The target was a putative pre-16S rRNA nuclease from Myxococcia.

Target sequence: MPRRVVAVDLGTRRMGVAVTDGLGLTAQPHATIERHGGQRDLDAIAAVVKQFDAERVVLGLPLDPEGRAGRAARSAEAFAERLRAVLTVPVEMIDESFSTVEATEVLLAADMSREKRKQVIDRVAAAIILQRWLAARPVLPESAP

Starting minibinder sequence: MEELRRIARRVFRMYEARLRDADEYERNNDDDSPAGRQLKRVKRDFRRDYRELRRAARETDDENFMENIIIRAAAWIVPVGQEIRAAEAR

The predicted pose of the binder on its target:
């Protein structure tokens, strides 16, 4: 059975979390975690990793429209380094440029209220990050046929 | 719950439209590139999960579960659109 993968959309006030299903095929929204800063944020993600016995954490890397690493991307990289220090599994970063914008557009087109969009957007973004990771990973040959 | 069901129906219509876009690309292009093969794989999984999500939406009266269904559907629509655009750009 494939081990789970945890994806995190790292916001300033909240973190969206998604986890792969038991077959490793789809991204399942899991939680929105309020950020408190410091070790508490790291411990919250570590708890999710432990809960699902995850083999990997994937963080979104919010590049600017030109593909450059601005303040948000550098903050995410710094968070990843701190997370690596407390976890025993790899932390990988994936380009998430425009994922939140595109998610907002879908929810707006579905006529979701502003308040509801605020409640769900972090989990949607995390699920998109995880779906992108799943789609981009190399497909290795399975045994047989 | 009435609001969430209305939103889910709209998201499912967008999901169906994205499936049609992917089907149209595949019919009109003999794309054996890595991007084209990737779109085929994503489309197969996208169509399969659609069936599960539609059934789950009909059967549940739990608002949290319905919200999860909406989130899962929206999270599919975005990457499939990106894969189509990537294949077209090539």

All structures, and all judgments of whether a mutation strengthened, weakened or maintained binding, came from computation rather than measurement.

## Variant 1: R10T/A75F

R10T/A75F was predicted to be strongly deleterious. In the starting design, binder Arg10 lay against target Ala110 and Asp111, forming a salt bridge with the latter, while binder Ala75 rested on target Ala127 and Ile128. The variant could not be placed reliably on the target. Loss of the charge or crowding by the phenyl ring could have been responsible.

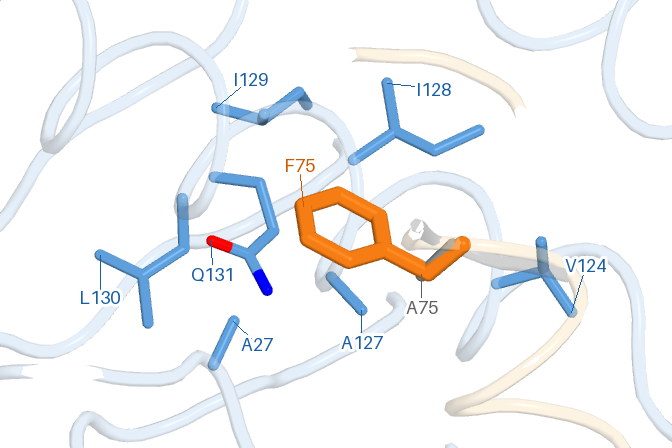
A75F laid onto the starting pose near target Ala127, Ile128 and Gln131, with the old side chain gray, the new one orange and target residues blue. These views use one predicted model apiece and draw its polar contacts as dashes; the text counts only contacts that most of the models share.

## Variant 2: R10Y

With R10Y, computed binding went down. The tyrosine kept the arginine's packing against target Ala110 and Asp111 but, being uncharged, could not form the salt bridge. This suggested that a positive charge mattered here.

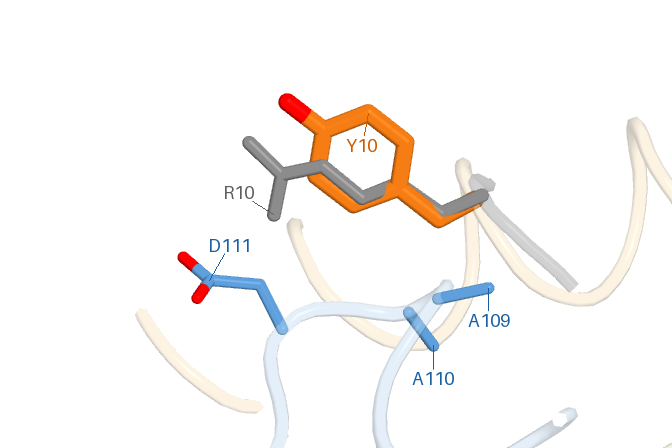
R10Y beside target Ala109, Ala110 and Asp111.

## Variant 3: I7F/R10M

I7F/R10M was a much poorer predicted binder. Binder Ile7 had touched target Met112, next to the aspartate paired with binder Arg10. Methionine removed that charge, and phenylalanine added bulk one helical turn away. The modelled complex was too uncertain to show which mattered more.

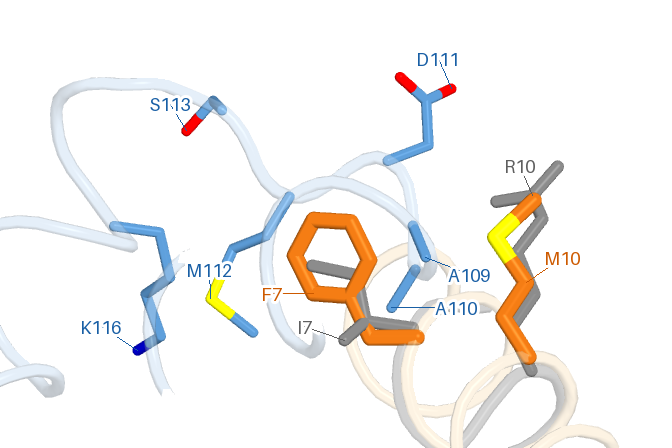
I7F/R10M near target Ala110, Asp111 and Met112.

## Variant 4: V78L

Predicted affinity fell with V78L. Valine at this position in the binder's third helix contacted target Glu102 and Ile128, and leucine reached Val106 as well. The added contact did not explain the decline, although the longer side chain may have fitted less comfortably between the target helices.

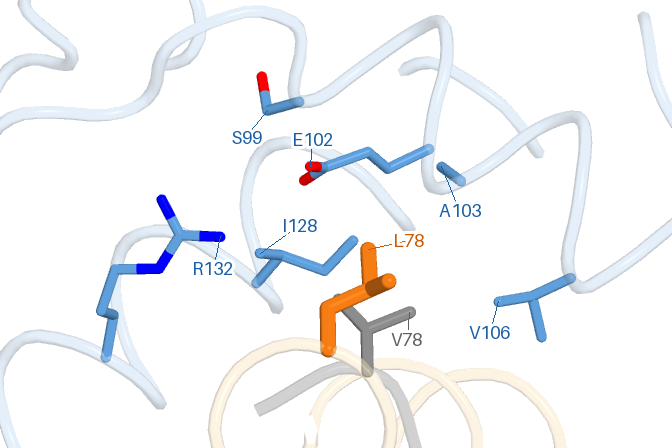
V78L among target Glu102, Val106 and Ile128.

## Variant 5: Q38F

Q38F was predicted to be beneficial and became the running best. In the binder's second helix, a glutamine hydrogen bond to the backbone of target Ala135 gave way to phenylalanine packing on the same residue. Binder Val42 also met Ala135, while binder Pro79 packed against target Arg132 and binder Glu83 formed a salt bridge with it. Covering this nonpolar spot was probably worth more than the hydrogen bond.

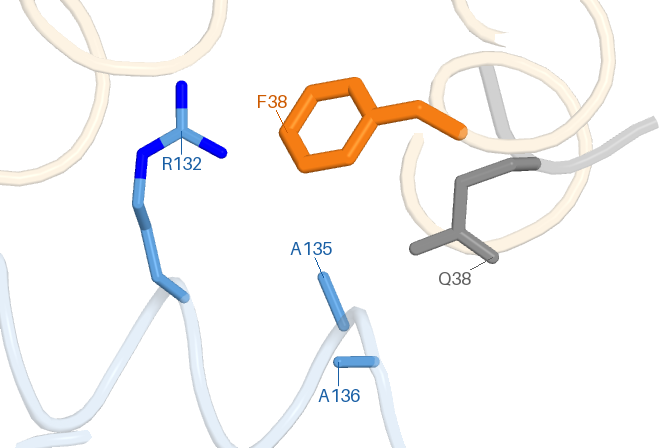
Q38F beside target Arg132, Ala135 and Ala136.

## Variant 6: P79L

P79L raised predicted affinity and was carried forward with Q38F. The proline had contacted target Ile128 and Arg132, whereas leucine lay against Gln131 and Arg132. Binder Phe38 gained contact with target Ala136, and hydrogen bonds appeared from the binder Trp76 backbone to target Gln131 and from binder Gln82 to target Ser99. Binder Val42 left target Ala135, and binder Arg41 lost a hydrogen bond to the target Arg137 backbone. Leucine may have helped both by covering the aliphatic parts of long polar side chains and by restoring a backbone NH to the third helix.

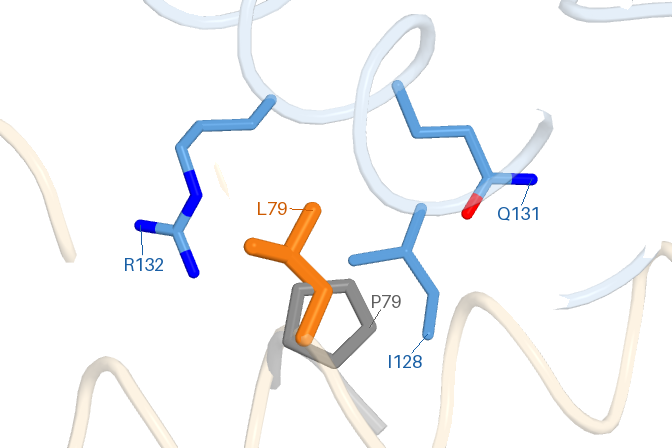
P79L near target Ile128, Gln131 and Arg132.

## Variant 7: E52D/A75R

Computed binding dropped sharply with E52D/A75R. Binder Glu52 had only grazed target Thr26, and aspartate made no lasting contact. Arginine at binder position 75 retained the alanine's packing, also lay against target Gln131, and hydrogen-bonded to that residue and the target Ala27 backbone. However, the hydrogen bonds from binder Trp76 to target Gln131 and from binder Arg41 to the target Ala135 backbone disappeared. A large, charged group in a snug site was the likelier cause, though it was not tested alone.

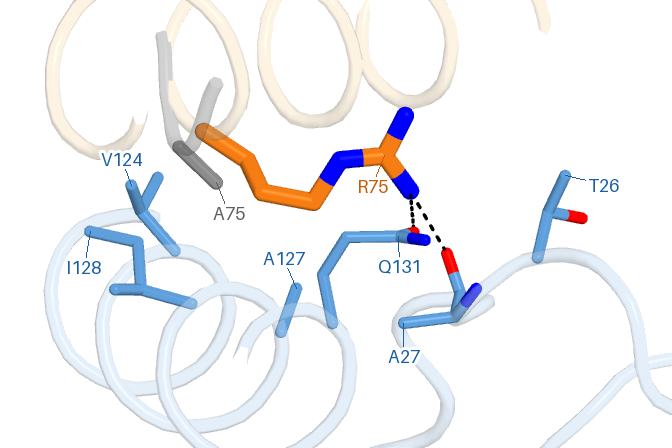
A75R among target Ala27, Ala127, Ile128 and Gln131.

## Variant 8: R10K/D45L

R10K/D45L was a better predicted binder and became the running best, retaining Q38F/P79L. In the preceding model, binder Arg10 had touched target Ala110 and Asp111 without its original salt bridge; lysine kept the packing and restored the ion pair. Binder Asp45 had no stable partner, whereas leucine nestled against target Leu134, Ala135, Leu140 and Pro141. Binder Phe38 also reached target Arg132, and binder Arg41 and Arg48 hydrogen-bonded to the backbones of target Arg137 and Leu25, respectively. Both the charge pairing and the new hydrophobic cluster were plausible contributors.

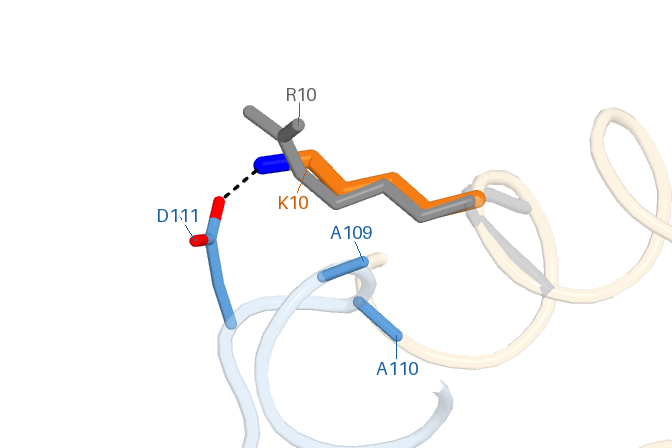
R10K beside target Ala109, Ala110 and Asp111.

## Variant 9: Q82A

Q82A was predicted to be neutral and was not retained. Binder Gln82 had hydrogen-bonded to target Ser99, Glu102, Arg132 and the Ser97 backbone. Alanine merely brushed Ser97, while binder Leu79 gained contact with target Ile128. The polar network apparently gave little net benefit, perhaps because water could satisfy the same groups.

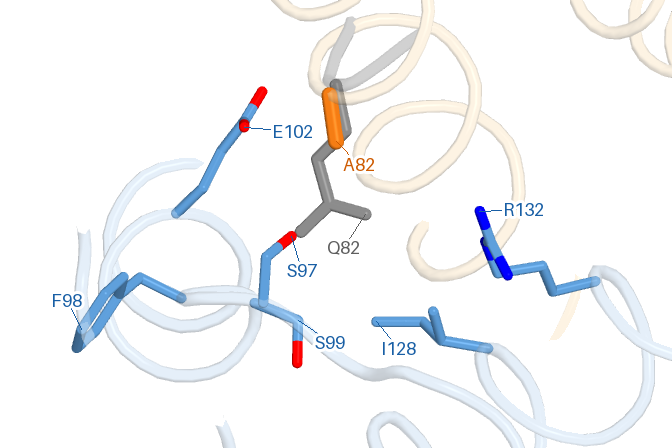
Q82A near target Ser97, Ser99, Glu102 and Arg132.

## Variant 10: L4D/E83A

L4D/E83A left computed binding about level, so the running best stood. Aspartate at binder position 4, previously unengaged, formed a salt bridge with target Lys116, while alanine at 83 gave up the one with target Arg132. Binder Asn68 gained a hydrogen bond to target Gln28, but binder Arg41 and Arg72 lost contact with target Arg137 and Thr26, respectively. The changes may have cancelled, or each may have mattered little.

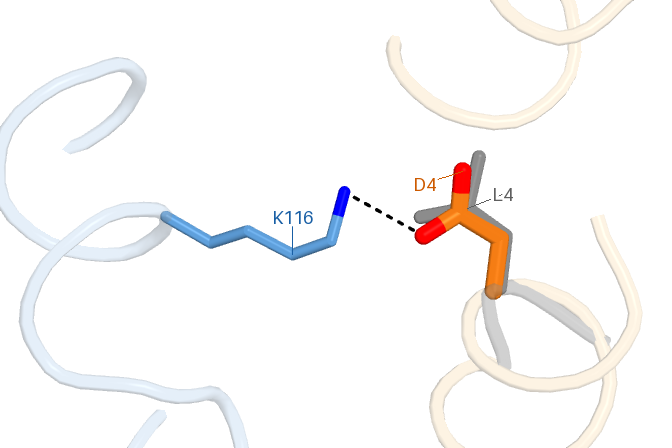
L4D beside target Lys116.

## Variant 11: Q82L

Predicted affinity held steady with Q82L, which was not kept. Leucine exchanged the glutamine's hydrogen bonds for packing against target Phe98, and binder Val78 gained contact with target Val106. Nonpolar contact here seemed to offer no advantage.

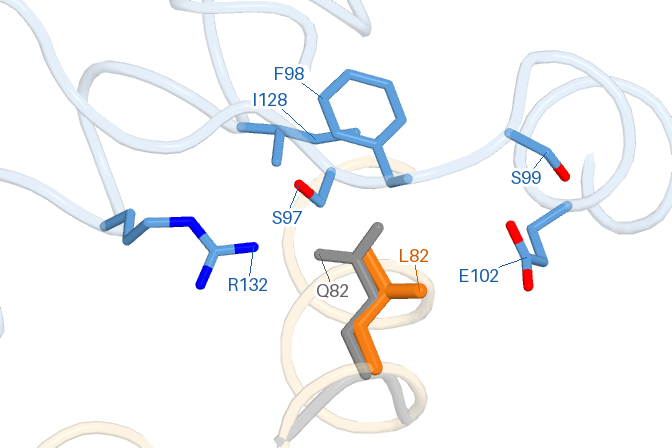
Q82L near target Ser97, Phe98 and Glu102.

## Variant 12: Q82I

Q82I made no appreciable difference to computed binding and was set aside. Isoleucine preserved the glutamine's packing on target Glu102 without its hydrogen bonds, and binder Val78 again reached target Val106. Together with alanine and leucine, this pointed to a tolerant position.

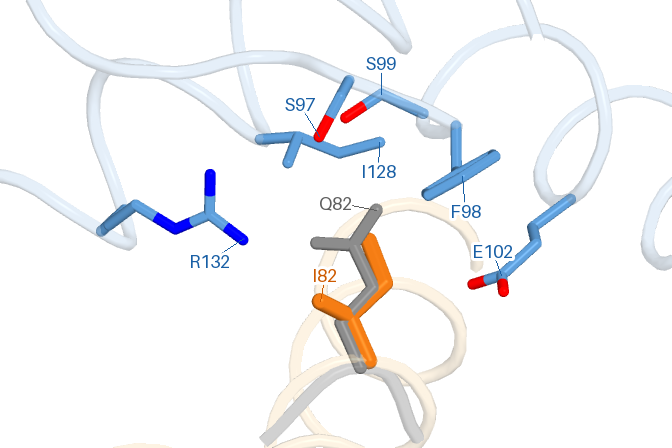
Q82I near target Ser99, Glu102 and Arg132.

## Variant 13: A75G

A75G was a comparable predicted binder and did not replace the running best. Without the methyl group that had rested on target Ala127 and Ile128, glycine only skimmed Val124, Ile128 and Gln131. Binder Arg72 gained a hydrogen bond to the target Ala27 backbone. Smallness therefore seemed more important at position 75 than the alanine's own packing.

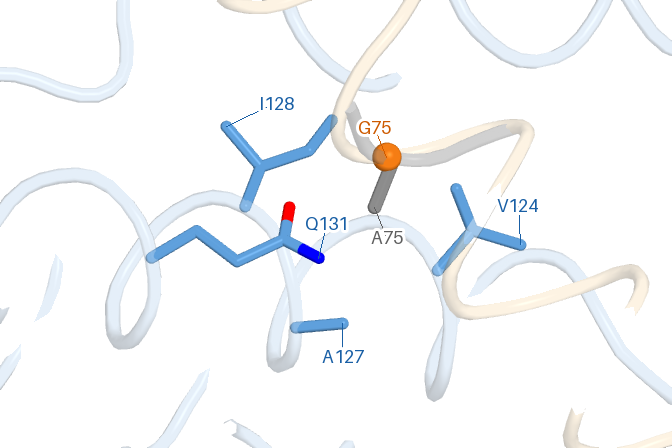
A75G facing target Val124, Ala127, Ile128 and Gln131.

## Variant 14: R41Q

R41Q was neutral in the predictions and was not adopted. Binder Arg41 had hydrogen-bonded to the backbones of target Ala135 and Arg137 and lain against Leu140; glutamine simply packed on Ala135. The arginine's bonds had come and gone in earlier models, consistent with a modest role.

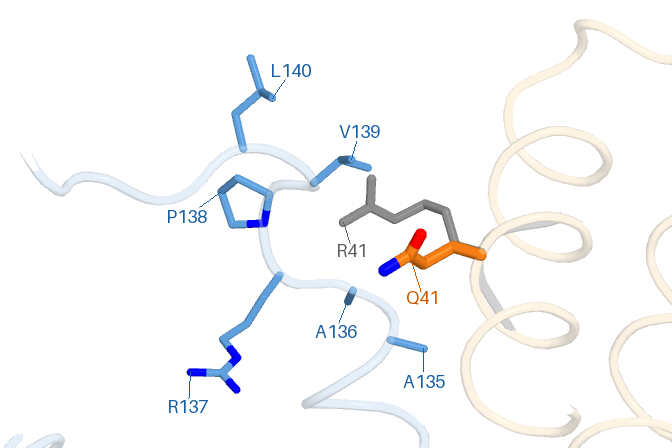
R41Q near target Ala135, Arg137 and Leu140.

## Variant 15: L79A/R85Y

Computed binding declined with L79A/R85Y. Alanine at binder position 79 still touched target Arg132 but no longer Gln131. Tyrosine at 85 lost the arginine's salt bridge to target Glu102 and found no other partner. Binder Phe38 and Gln82 also disengaged from target Arg132, and binder Arg72 from target Thr26. Reduced packing, the missing charge or both could have accounted for the result.

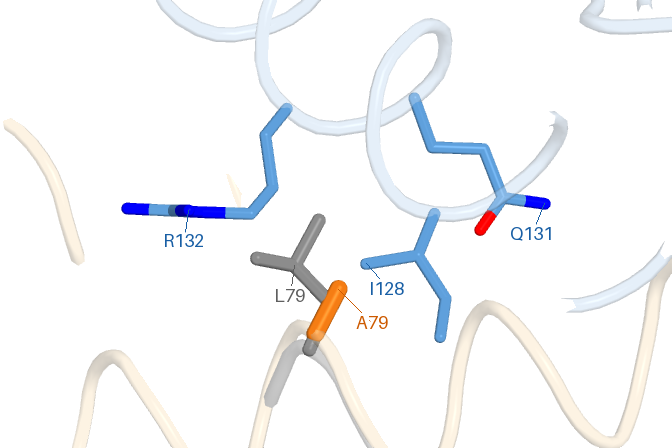
L79A near target Ile128, Gln131 and Arg132.

## Variant 16: A74R

A74R was predicted to be deleterious. Binder Ala74 had sat just within reach of target Val106, Leu107 and Val124; arginine pressed against them and hydrogen-bonded to the Val106 backbone. Binder Val78 and Leu79 gained contacts with target Phe98 and Ile128, respectively. However, binder Ile7 shifted from target Met112 to Ala110, and binder Lys10 lost its packing on target Ala110 and Asp111. The arginine probably placed charge in a hydrophobic site and disturbed the binder's first helix.

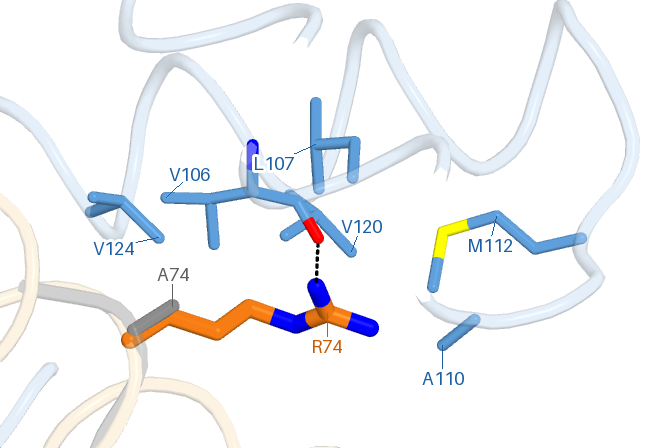
A74R among target Val106, Leu107 and Val124.

## Final design

The best design was variant 8, carrying R10K/Q38F/D45L/P79L. It was a far better predicted binder than the starting design, with a confidently modelled interface.

Final sequence: MEELRRIARKVFRMYEARLRDADEYERNNDDDSPAGRFLKRVKRLFRRDYRELRRAARETDDENFMENIIIRAAAWIVLVGQEIRAAEAR

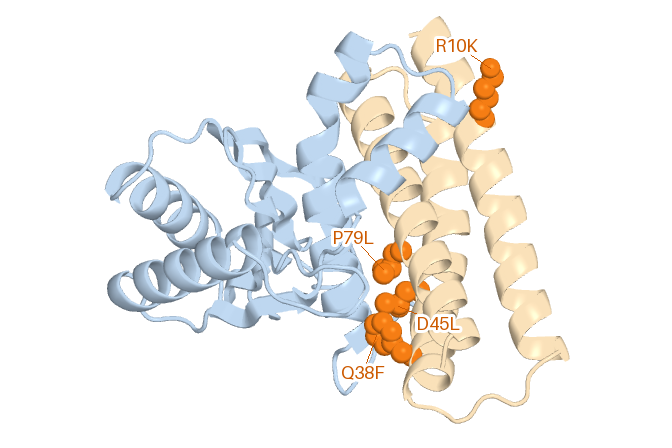
The final complex, with the target pale blue, the binder pale orange and side chains that differ from the start shown as orange spheres.

The predictions favored a largely nonpolar face on the binder's third helix. Binder Ile71, Ala75, Ile77 and Val78 covered a surface including target Pro29, Val106, Val120, Val124, Ala127 and Ile128, although Ile71 and Ile77 were never varied. Small residues suited binder positions 74 and 75, valine was preferred to leucine at 78, and leucine to proline at 79. Hydrophobic side chains were also favored toward the target's C-terminal end: phenylalanine at binder position 38 and, probably, leucine at 45, which was introduced only alongside R10K.

Among polar contacts, the best supported was a positive charge at binder position 10, facing target Asp111. Binder Glu67, paired with target Lys116 and Arg123, went untested, and the salt bridges from binder Glu83 and Arg85 were never removed in isolation. The hydrogen bonds of binder Arg41 and Gln82 appeared dispensable. The predictions argued against an uncharged residue at binder position 10 and against enlarging 74, 75 or 78, even when the larger side chain made additional contacts.